Client: The site on this radical SAM protein from Bacillales is mostly helical, with acidic and basic side chains set among nonpolar ones. How does a nanobody cover such a surface without paying too much for taking charges out of water?

Consultant: We can approach that through side-chain swaps, each trial being compared with the best design so far, which I call the template. All structures here are computed, and each outcome comes from comparing modelled interfaces, with nothing measured.

Client: The target sequence is: MSNYFHYVERLGIEIPVLDVDWEAYPSEVRVEILLRWEQIRGAIPDRIMKLEASIIYKQNQLDREDDFPTSCRLNSEIADLASIINDLHLWFRVNQDLESKTHH

The starting nanobody is: QVQLQESGGGLVQAGGSLRLSCAASGSTGTRVFTDWDRQAPGKQRELVATIYRSGGTEYADSVKGRFTISRDNAKNTVYLQMNSLKPEDTAVYYCNAFRKDSSGNVNEYWGQGTQVTVSS

Modelled complex:
Amino acid sequence: MSNYFHYVERLGIEIPVLDVDWEAYPSEVRVEILLRWEQIRGAIPDRIMKLEASIIYKQNQLDREDDFPTSCRLNSEIADLASIINDLHLWFRVNQDLESKTHH
Amino acid sequence: QVQLQESGGGLVQAGGSLRLSCAASGSTGTRVFTDWDRQAPGKQRELVATIYRSGGTEYADSVKGRFTISRDNAKNTVYLQMNSLKPEDTAVYYCNAFRKDSSGNVNEYWGQGTQVTVSS
């Protein structure tokens, strides 16, 4: 049953990776995929909150930082966390429509 | 100022159980999450379990079904119940918490760690 999900370490969650059109799956398989996905989606808000707290923590460090290389590293880390949060928001919205894989 | 104190570590035989406690003292602020991490000699620190403010929990694959994270809000304490312990669970266990203060700043706190040793 896990053949339809792939763990993405950057996001810390499994995402659906479907090899055929949604309509080609038997109905019992579609139900299982949807149930599994709802469980995974349910953890996304907590993950976003944890990443947001990390960003705020790093922003506070950046506000006090005088060393330019360290400031650049902190800015890069914040941007990376923000990108992860954005991707998690996009995946969270894939609740009503598993018609196809993400096109990116 | 928030202070985290771990306790409950010790020596236990394989198959045994321990309950770790992470008691927080001091300070106001909104809890964001609490983690249990562990570090075995010569290895990198790894995340073991998380409990979010919502009450949601997550576990590392290596401990799922054996470990349970919980909390007692009245005692301001987070627990890690460790069952069916294996020698590979031997490590120093740390609690780690992020809290948001009334000014909107987020602070990270670590405990000093408690040793868990599982003998075969």
């Amino acid at each position: 049953m896990s053949n339809y999900f792939h763990y993405v370490e950057r996001l810390g969650i499994e995402i659906p990776v479907l090899d055929v059109d949604w309509e080609a799956y038997p109905s019992e398989v579609r139900v299982e995929i949807l149930l599994r996905w709802e469980q995974i989606r349910g953890a996304i808000p907590d993950r976003i909150m944890k990443l947001e707290a990390s960003i705020i923590y790093k922003q506070n460090q950046l506000d006090r930082e005088d060393d330019f290389p360290t400031s650049c590293r902190l800015n890069s880390e914040i941007a990376d966390l923000a990108s992860i949060i954005n991707d998690l928001h996009l995946w969270f919205r894939v609740n009503q429509d598993l018609e196809s894989k993400t096109h990116h | 100022q928030v202070q985290l104190q771990e306790s409950g570590g010790g020596l236990v035989q394989a198959g045994g159980s321990l309950r770790l406690s992470c008691a927080a003292s001091g300070s106001t602020g909104t809890r964001v999450f609490t983690d249990w991490d562990r570090q075995a000699p010569g290895k990198q620190r790894e995340l073991v379990a998380t409990i979010y403010r919502s009450g949601g929990t997550e576990y590392a694959d290596s401990v799922k079904g054996r470990f349970t994270i919980s909390r007692d809000n009245a005692k301001n304490t987070v627990y890690l119940q460790m069952n069916s312990l294996k020698p590979e669970d031997t490590a120093v266990y740390y609690c780690n918490a992020f809290r948001k203060d009334s000014s909107g700043n987020v602070n990270e706190y670590w405990g000093q760690g408690t040793q868990v040793t599982v003998s075969s």

Numbering runs sequentially along each chain, with no antibody scheme. What does the first trial, S54A in the nanobody's CDR2, do?

Consultant: Predicted binding is weaker. The swap removes a hydroxyl, but neither the start nor this variant can be placed reliably on the target, so no contact explains the loss.

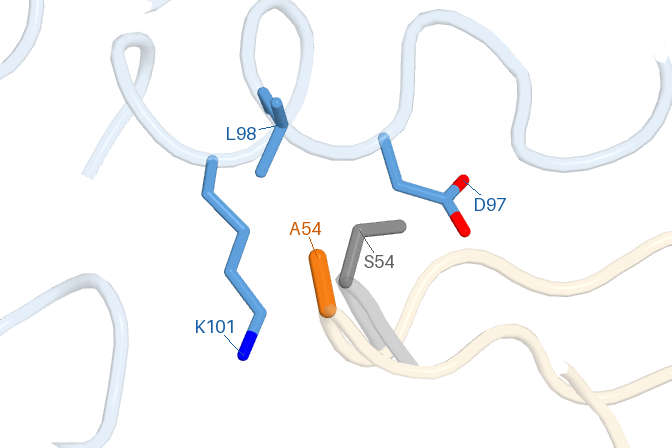
S54A near target Asp97, Leu98 and Lys101, with the old binder laid onto the new pose, the old side chain gray, the new one orange and target residues blue. Only one of the repeated predictions is pictured each time, with dashes for its possible hydrogen bonds; the text follows the consensus of the predictions, so the two can differ.

Client: What about K100R in CDR3?

Consultant: It weakens predicted binding. Arginine keeps the positive charge and spreads it over a broader group, but the pose remains too uncertain to say why that hurts.

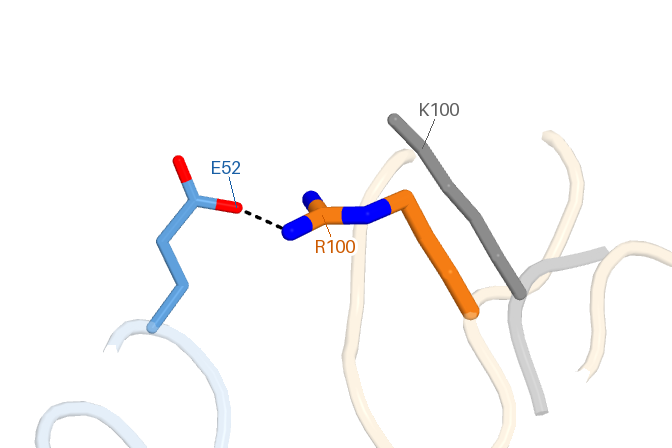
K100R near target Glu52, with the old binder laid onto the new pose.

Client: The next trial combines V32L in CDR1 with N105D and E108K in CDR3.

Consultant: Binding is predicted to be stronger, and all three swaps enter the template. The nanobody now settles into a defined pose, although none of the new residues makes consistent contact with the target. They may act indirectly on loop shape or overall charge, and I cannot credit any one of them.

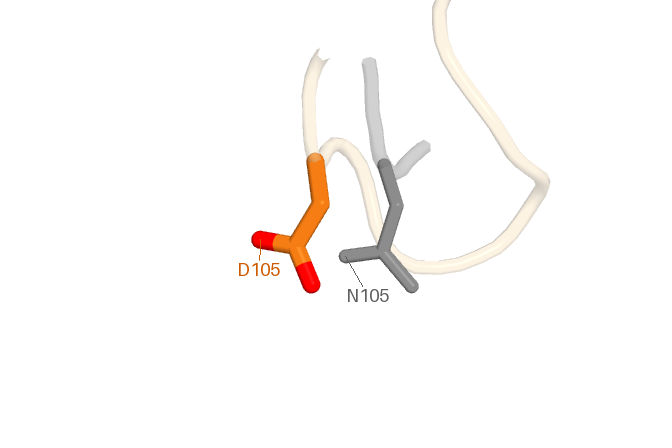
N105D, with the old binder laid onto the new pose and no target residue near enough to draw.

Client: And F33Y in CDR1, together with Y52F and S54D in CDR2?

Consultant: That set gives much weaker predicted binding. In the template, binder Phe33 rests against target Asp46 and Lys50. Binder Tyr52 lies on target Ala43, Asp46 and Arg47, hydrogen bonding to the arginine, while binder Ser54 sits against target Gly42. The variant has no dependable pose, and this trial cannot separate the three swaps.

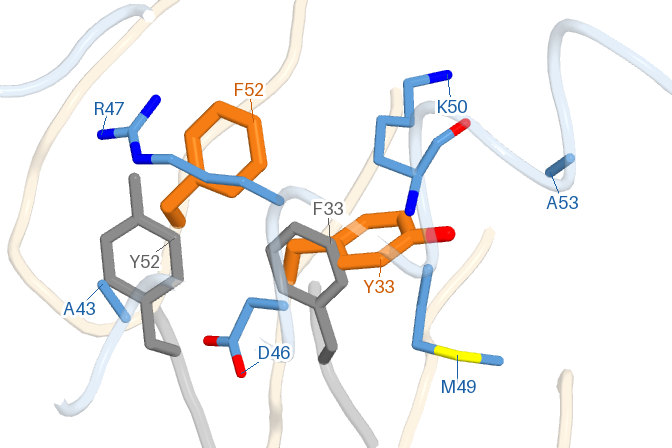
F33Y and Y52F among target Ala43, Asp46, Arg47, Met49, Lys50 and Ala53.

Client: What happens with F33Y alone?

Consultant: Predicted binding is again much weaker. Adding a hydroxyl to the ring that meets target Asp46 and Lys50 is enough to unsettle the pose, perhaps because there is no room for it or no suitable partner. This swap could account for the previous loss by itself.

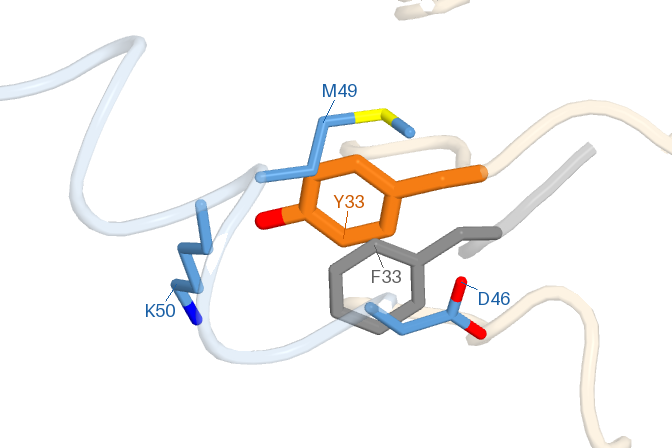
F33Y beside target Asp46, Met49 and Lys50.

Client: Staying in CDR1, how does D35Y fare?

Consultant: It makes modelled binding far weaker. Binder Asp35 forms a salt bridge with target Lys50, and with tyrosine there the pose becomes uncertain. I infer that the lysine needs its countercharge, though the ring's bulk may also be a problem.

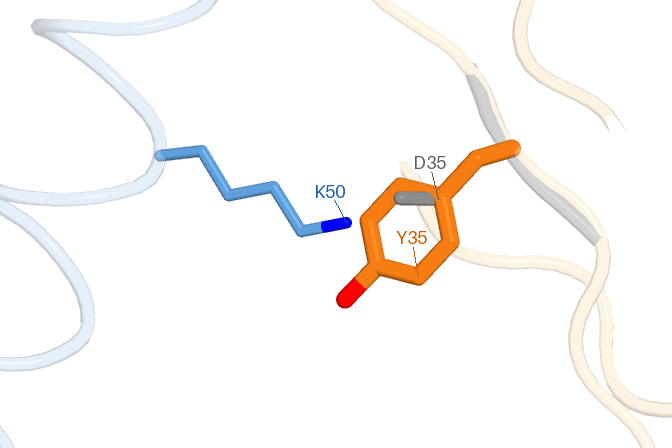
D35Y beside target Lys50, with the variant laid onto the earlier design's pose.

Client: Then comes F33K, with F98Q and K100Y in CDR3.

Consultant: Much weaker binding is predicted, and the pose is again unreliable. Binder Phe98 had covered target Met49, Lys50 and Ala53, and binder Lys100 had a salt bridge to target Glu52. The swaps replace two nonpolar rings with polar side chains, put a positive charge where Phe33 met target Lys50, and remove the glutamate's partner. Any of these could be costly.

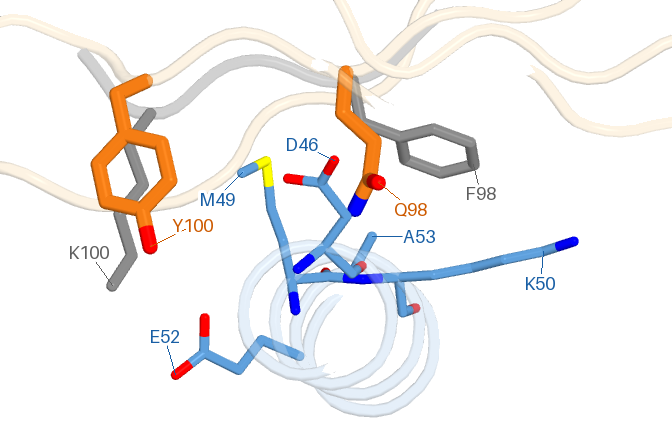
K100Y and F98Q near target Asp46, Met49, Lys50, Glu52 and Ala53, with the variant laid onto the earlier design's pose.

Client: How about Y52F on its own?

Consultant: Predicted binding is much stronger, so Phe52 joins the template. The ring still lies against target Ala43, Asp46 and Arg47, but the hydrogen bond to Arg47 is gone. A hydroxyl gives up water when it enters an interface, and this one's bond may not have repaid that cost. The earlier combination had hidden this swap's benefit.

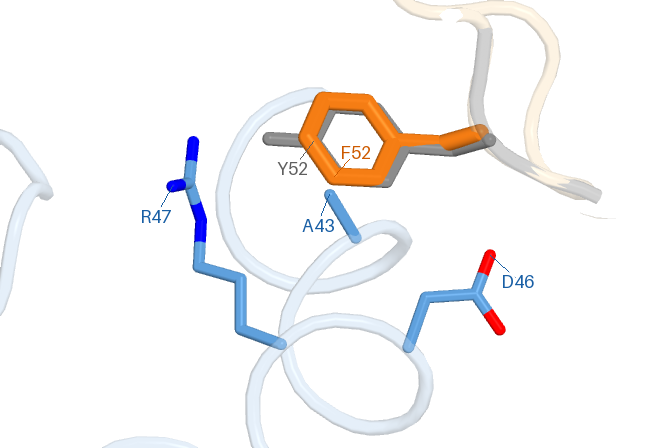
Y52F against target Ala43, Asp46 and Arg47.

Client: What does F33L do?

Consultant: It strengthens predicted binding and is carried forward. Binder Leu33 keeps the contacts with target Asp46 and Lys50 and also reaches Met49. A branched aliphatic side chain seems to fit between the methionine and the carbon stems of its charged neighbours better than a flat ring.

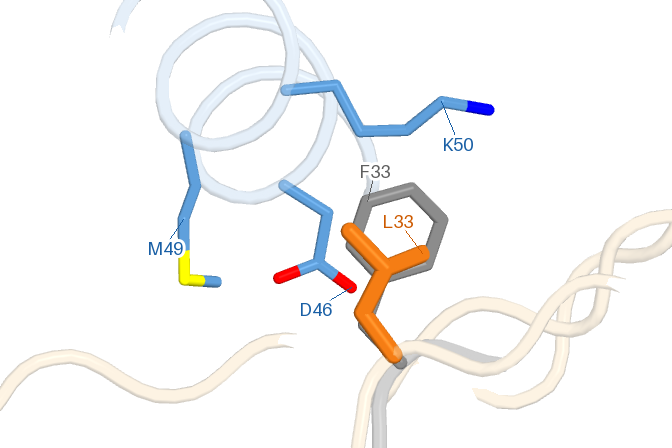
F33L against target Asp46, Met49 and Lys50.

Client: And E58L in CDR2?

Consultant: Binding comes out far weaker in the prediction. Binder Glu58 makes a salt bridge with target Arg47, whereas leucine finds no lasting contact with the target. The position appears to be useful for its charge, which a nonpolar side chain cannot supply.

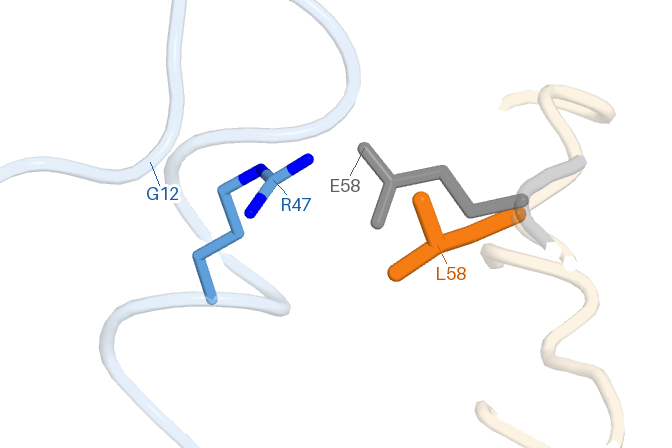
E58L near target Gly12 and Arg47.

Client: What of R99S in CDR3?

Consultant: Predicted binding is essentially unchanged, and the template keeps its arginine. Both residues only graze target Met49. That so different a side chain does about as well suggests that position 99 contributes little directly.

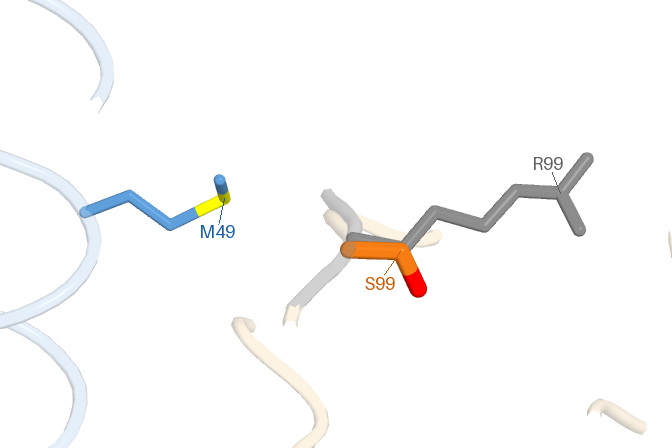
R99S near target Met49.

Client: Further along that loop, there is V106Y.

Consultant: With that swap, modelled binding is much weaker. Binder Val106 nestles against target Met49, Glu52 and Ala53. Tyrosine keeps Met49 and Ala53 but loses Glu52, so the larger residue probably cannot seat itself as closely against the helix.

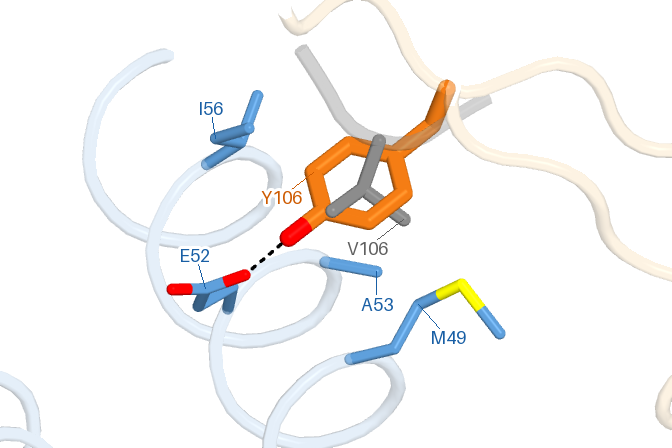
V106Y near target Met49, Glu52, Ala53 and Ile56.

Client: How does a trial of T50S, E58Q and F98W turn out?

Consultant: Far weaker predicted binding results. Binder Ser50 brushes target Lys50 as the threonine did, and binder Trp98 meets the same residues as Phe98. Binder Gln58 reduces the salt bridge with target Arg47 to a hydrogen bond. Elsewhere, binder Phe52 loses Arg47 and binder Val106 loses target Glu52. The missing charge or the larger ring may shift the whole fit, but neither is tested alone.

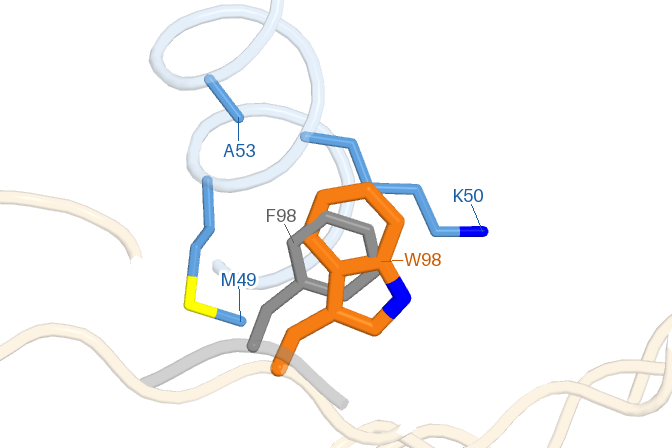
F98W against target Met49, Lys50 and Ala53.

Client: Back in CDR2, what about F52V?

Consultant: Predicted binding becomes much weaker. Where binder Phe52 spans target Ala43, Asp46 and Arg47, valine touches only Asp46. It is nonpolar, but apparently too short to cover the patch.

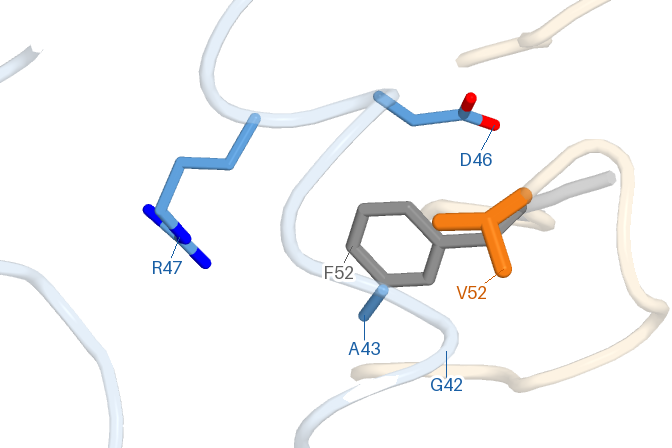
F52V near target Gly42, Ala43, Asp46 and Arg47.

Client: And L33A?

Consultant: The prediction is for weaker binding. Binder Ala33 keeps target Asp46 but no longer reaches Met49 or Lys50. The pose survives, so the cost is probably the space left unfilled.

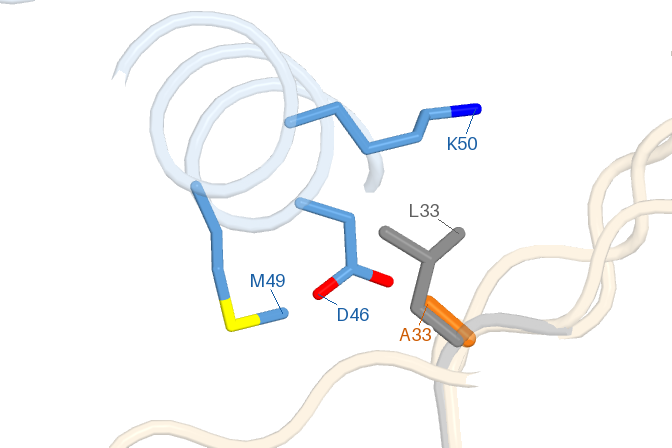
L33A near target Asp46, Met49 and Lys50.

Client: What does L33E do at the same position?

Consultant: It leaves predicted binding far weaker, and the nanobody has no settled placement. Target Lys50 might look like a partner for glutamate, but leucine also touches Asp46 and Met49. A carboxylate there would probably be partly buried beside another acid.

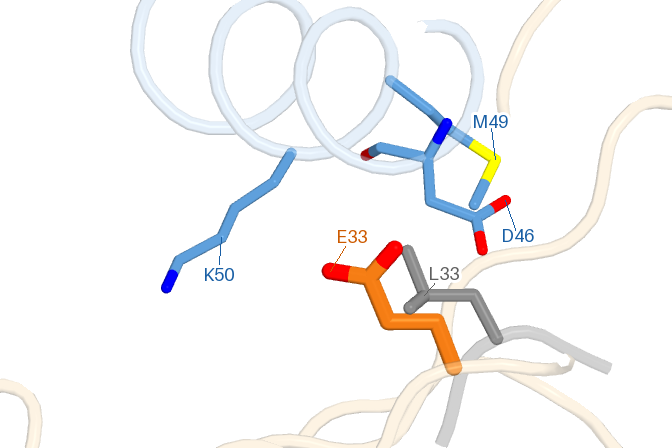
L33E near target Asp46, Met49 and Lys50.

Client: Now take L33F, E58R and V106K together.

Consultant: Expected binding is much weaker, with no trustworthy pose. Restoring binder Phe33 undoes an earlier gain, Arg58 puts a like charge where glutamate paired with target Arg47, and Lys106 brings a long, charged side chain to valine's seat on target Met49, Glu52 and Ala53. Their shares of the loss cannot be separated.

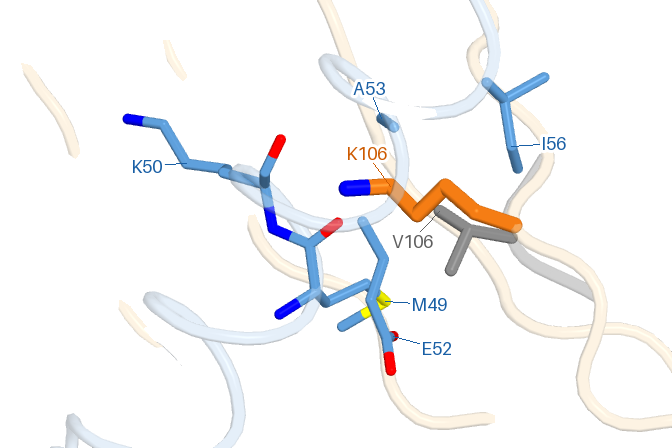
V106K near target Met49, Lys50, Glu52, Ala53 and Ile56, with the variant laid onto the earlier design's pose.

Client: How does F52L compare with the template?

Consultant: Its predicted binding is far weaker. Binder Leu52 holds on to target Ala43 and Asp46 but, like valine, misses Arg47. Together with the tyrosine result, this suggests that the position needs a ring's reach and flat face without a polar tip.

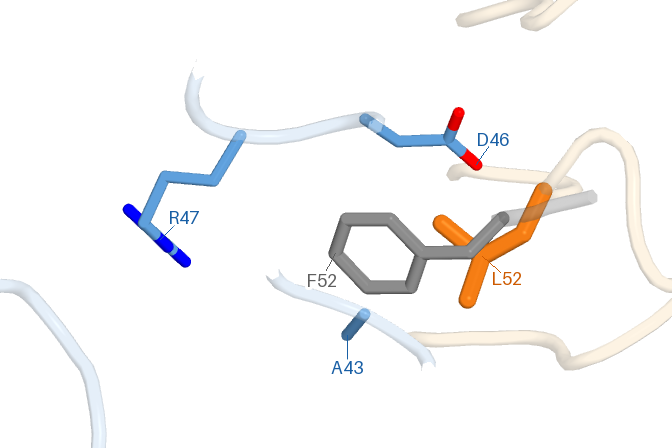
F52L near target Ala43, Asp46 and Arg47.

Client: Which design is best overall?

Consultant: The template carrying V32L, F33L, Y52F, N105D and E108K. Its predicted binding is much stronger than the start's, although the modelled interface is only moderately certain and real binding is unknown.

Its sequence is: QVQLQESGGGLVQAGGSLRLSCAASGSTGTRLLTDWDRQAPGKQRELVATIFRSGGTEYADSVKGRFTISRDNAKNTVYLQMNSLKPEDTAVYYCNAFRKDSSGDVNKYWGQGTQVTVSS

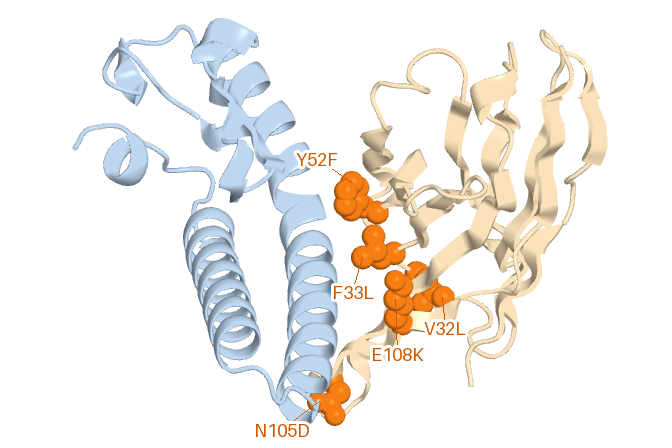
The whole final complex, with the target pale blue, the binder pale orange and side chains that differ from the start as orange spheres.

Client: So what does this target want from a binder?

Consultant: The predictions favor nonpolar side chains of well-matched size along the target helix from Gly42 to Ala53. On the binder, that means phenylalanine at 52 over target Ala43, Asp46 and Arg47, leucine at 33 against Asp46, Met49 and Lys50, and a compact valine at 106 against Met49, Glu52 and Ala53. Binder Phe98 also covers this surface, though it is never swapped alone.

They also favor opposite charges around that packing, with binder Asp35 meeting target Lys50 and binder Glu58 meeting target Arg47. The model pairs binder Lys100 with target Glu52 and binder Arg53 with target Asp46 too, the latter adding a backbone hydrogen bond, but neither pair is tested singly in this pose. Binder Ser54 rests on target Gly42, and position 99 appears tolerant.

On the binder, the predictions argue against a hydroxyl on a ring at 33 or 52, an acid or a very small residue at 33, an aliphatic replacement for the ring at 52, a bulky ring at 106, and giving up the acid at 35 or 58.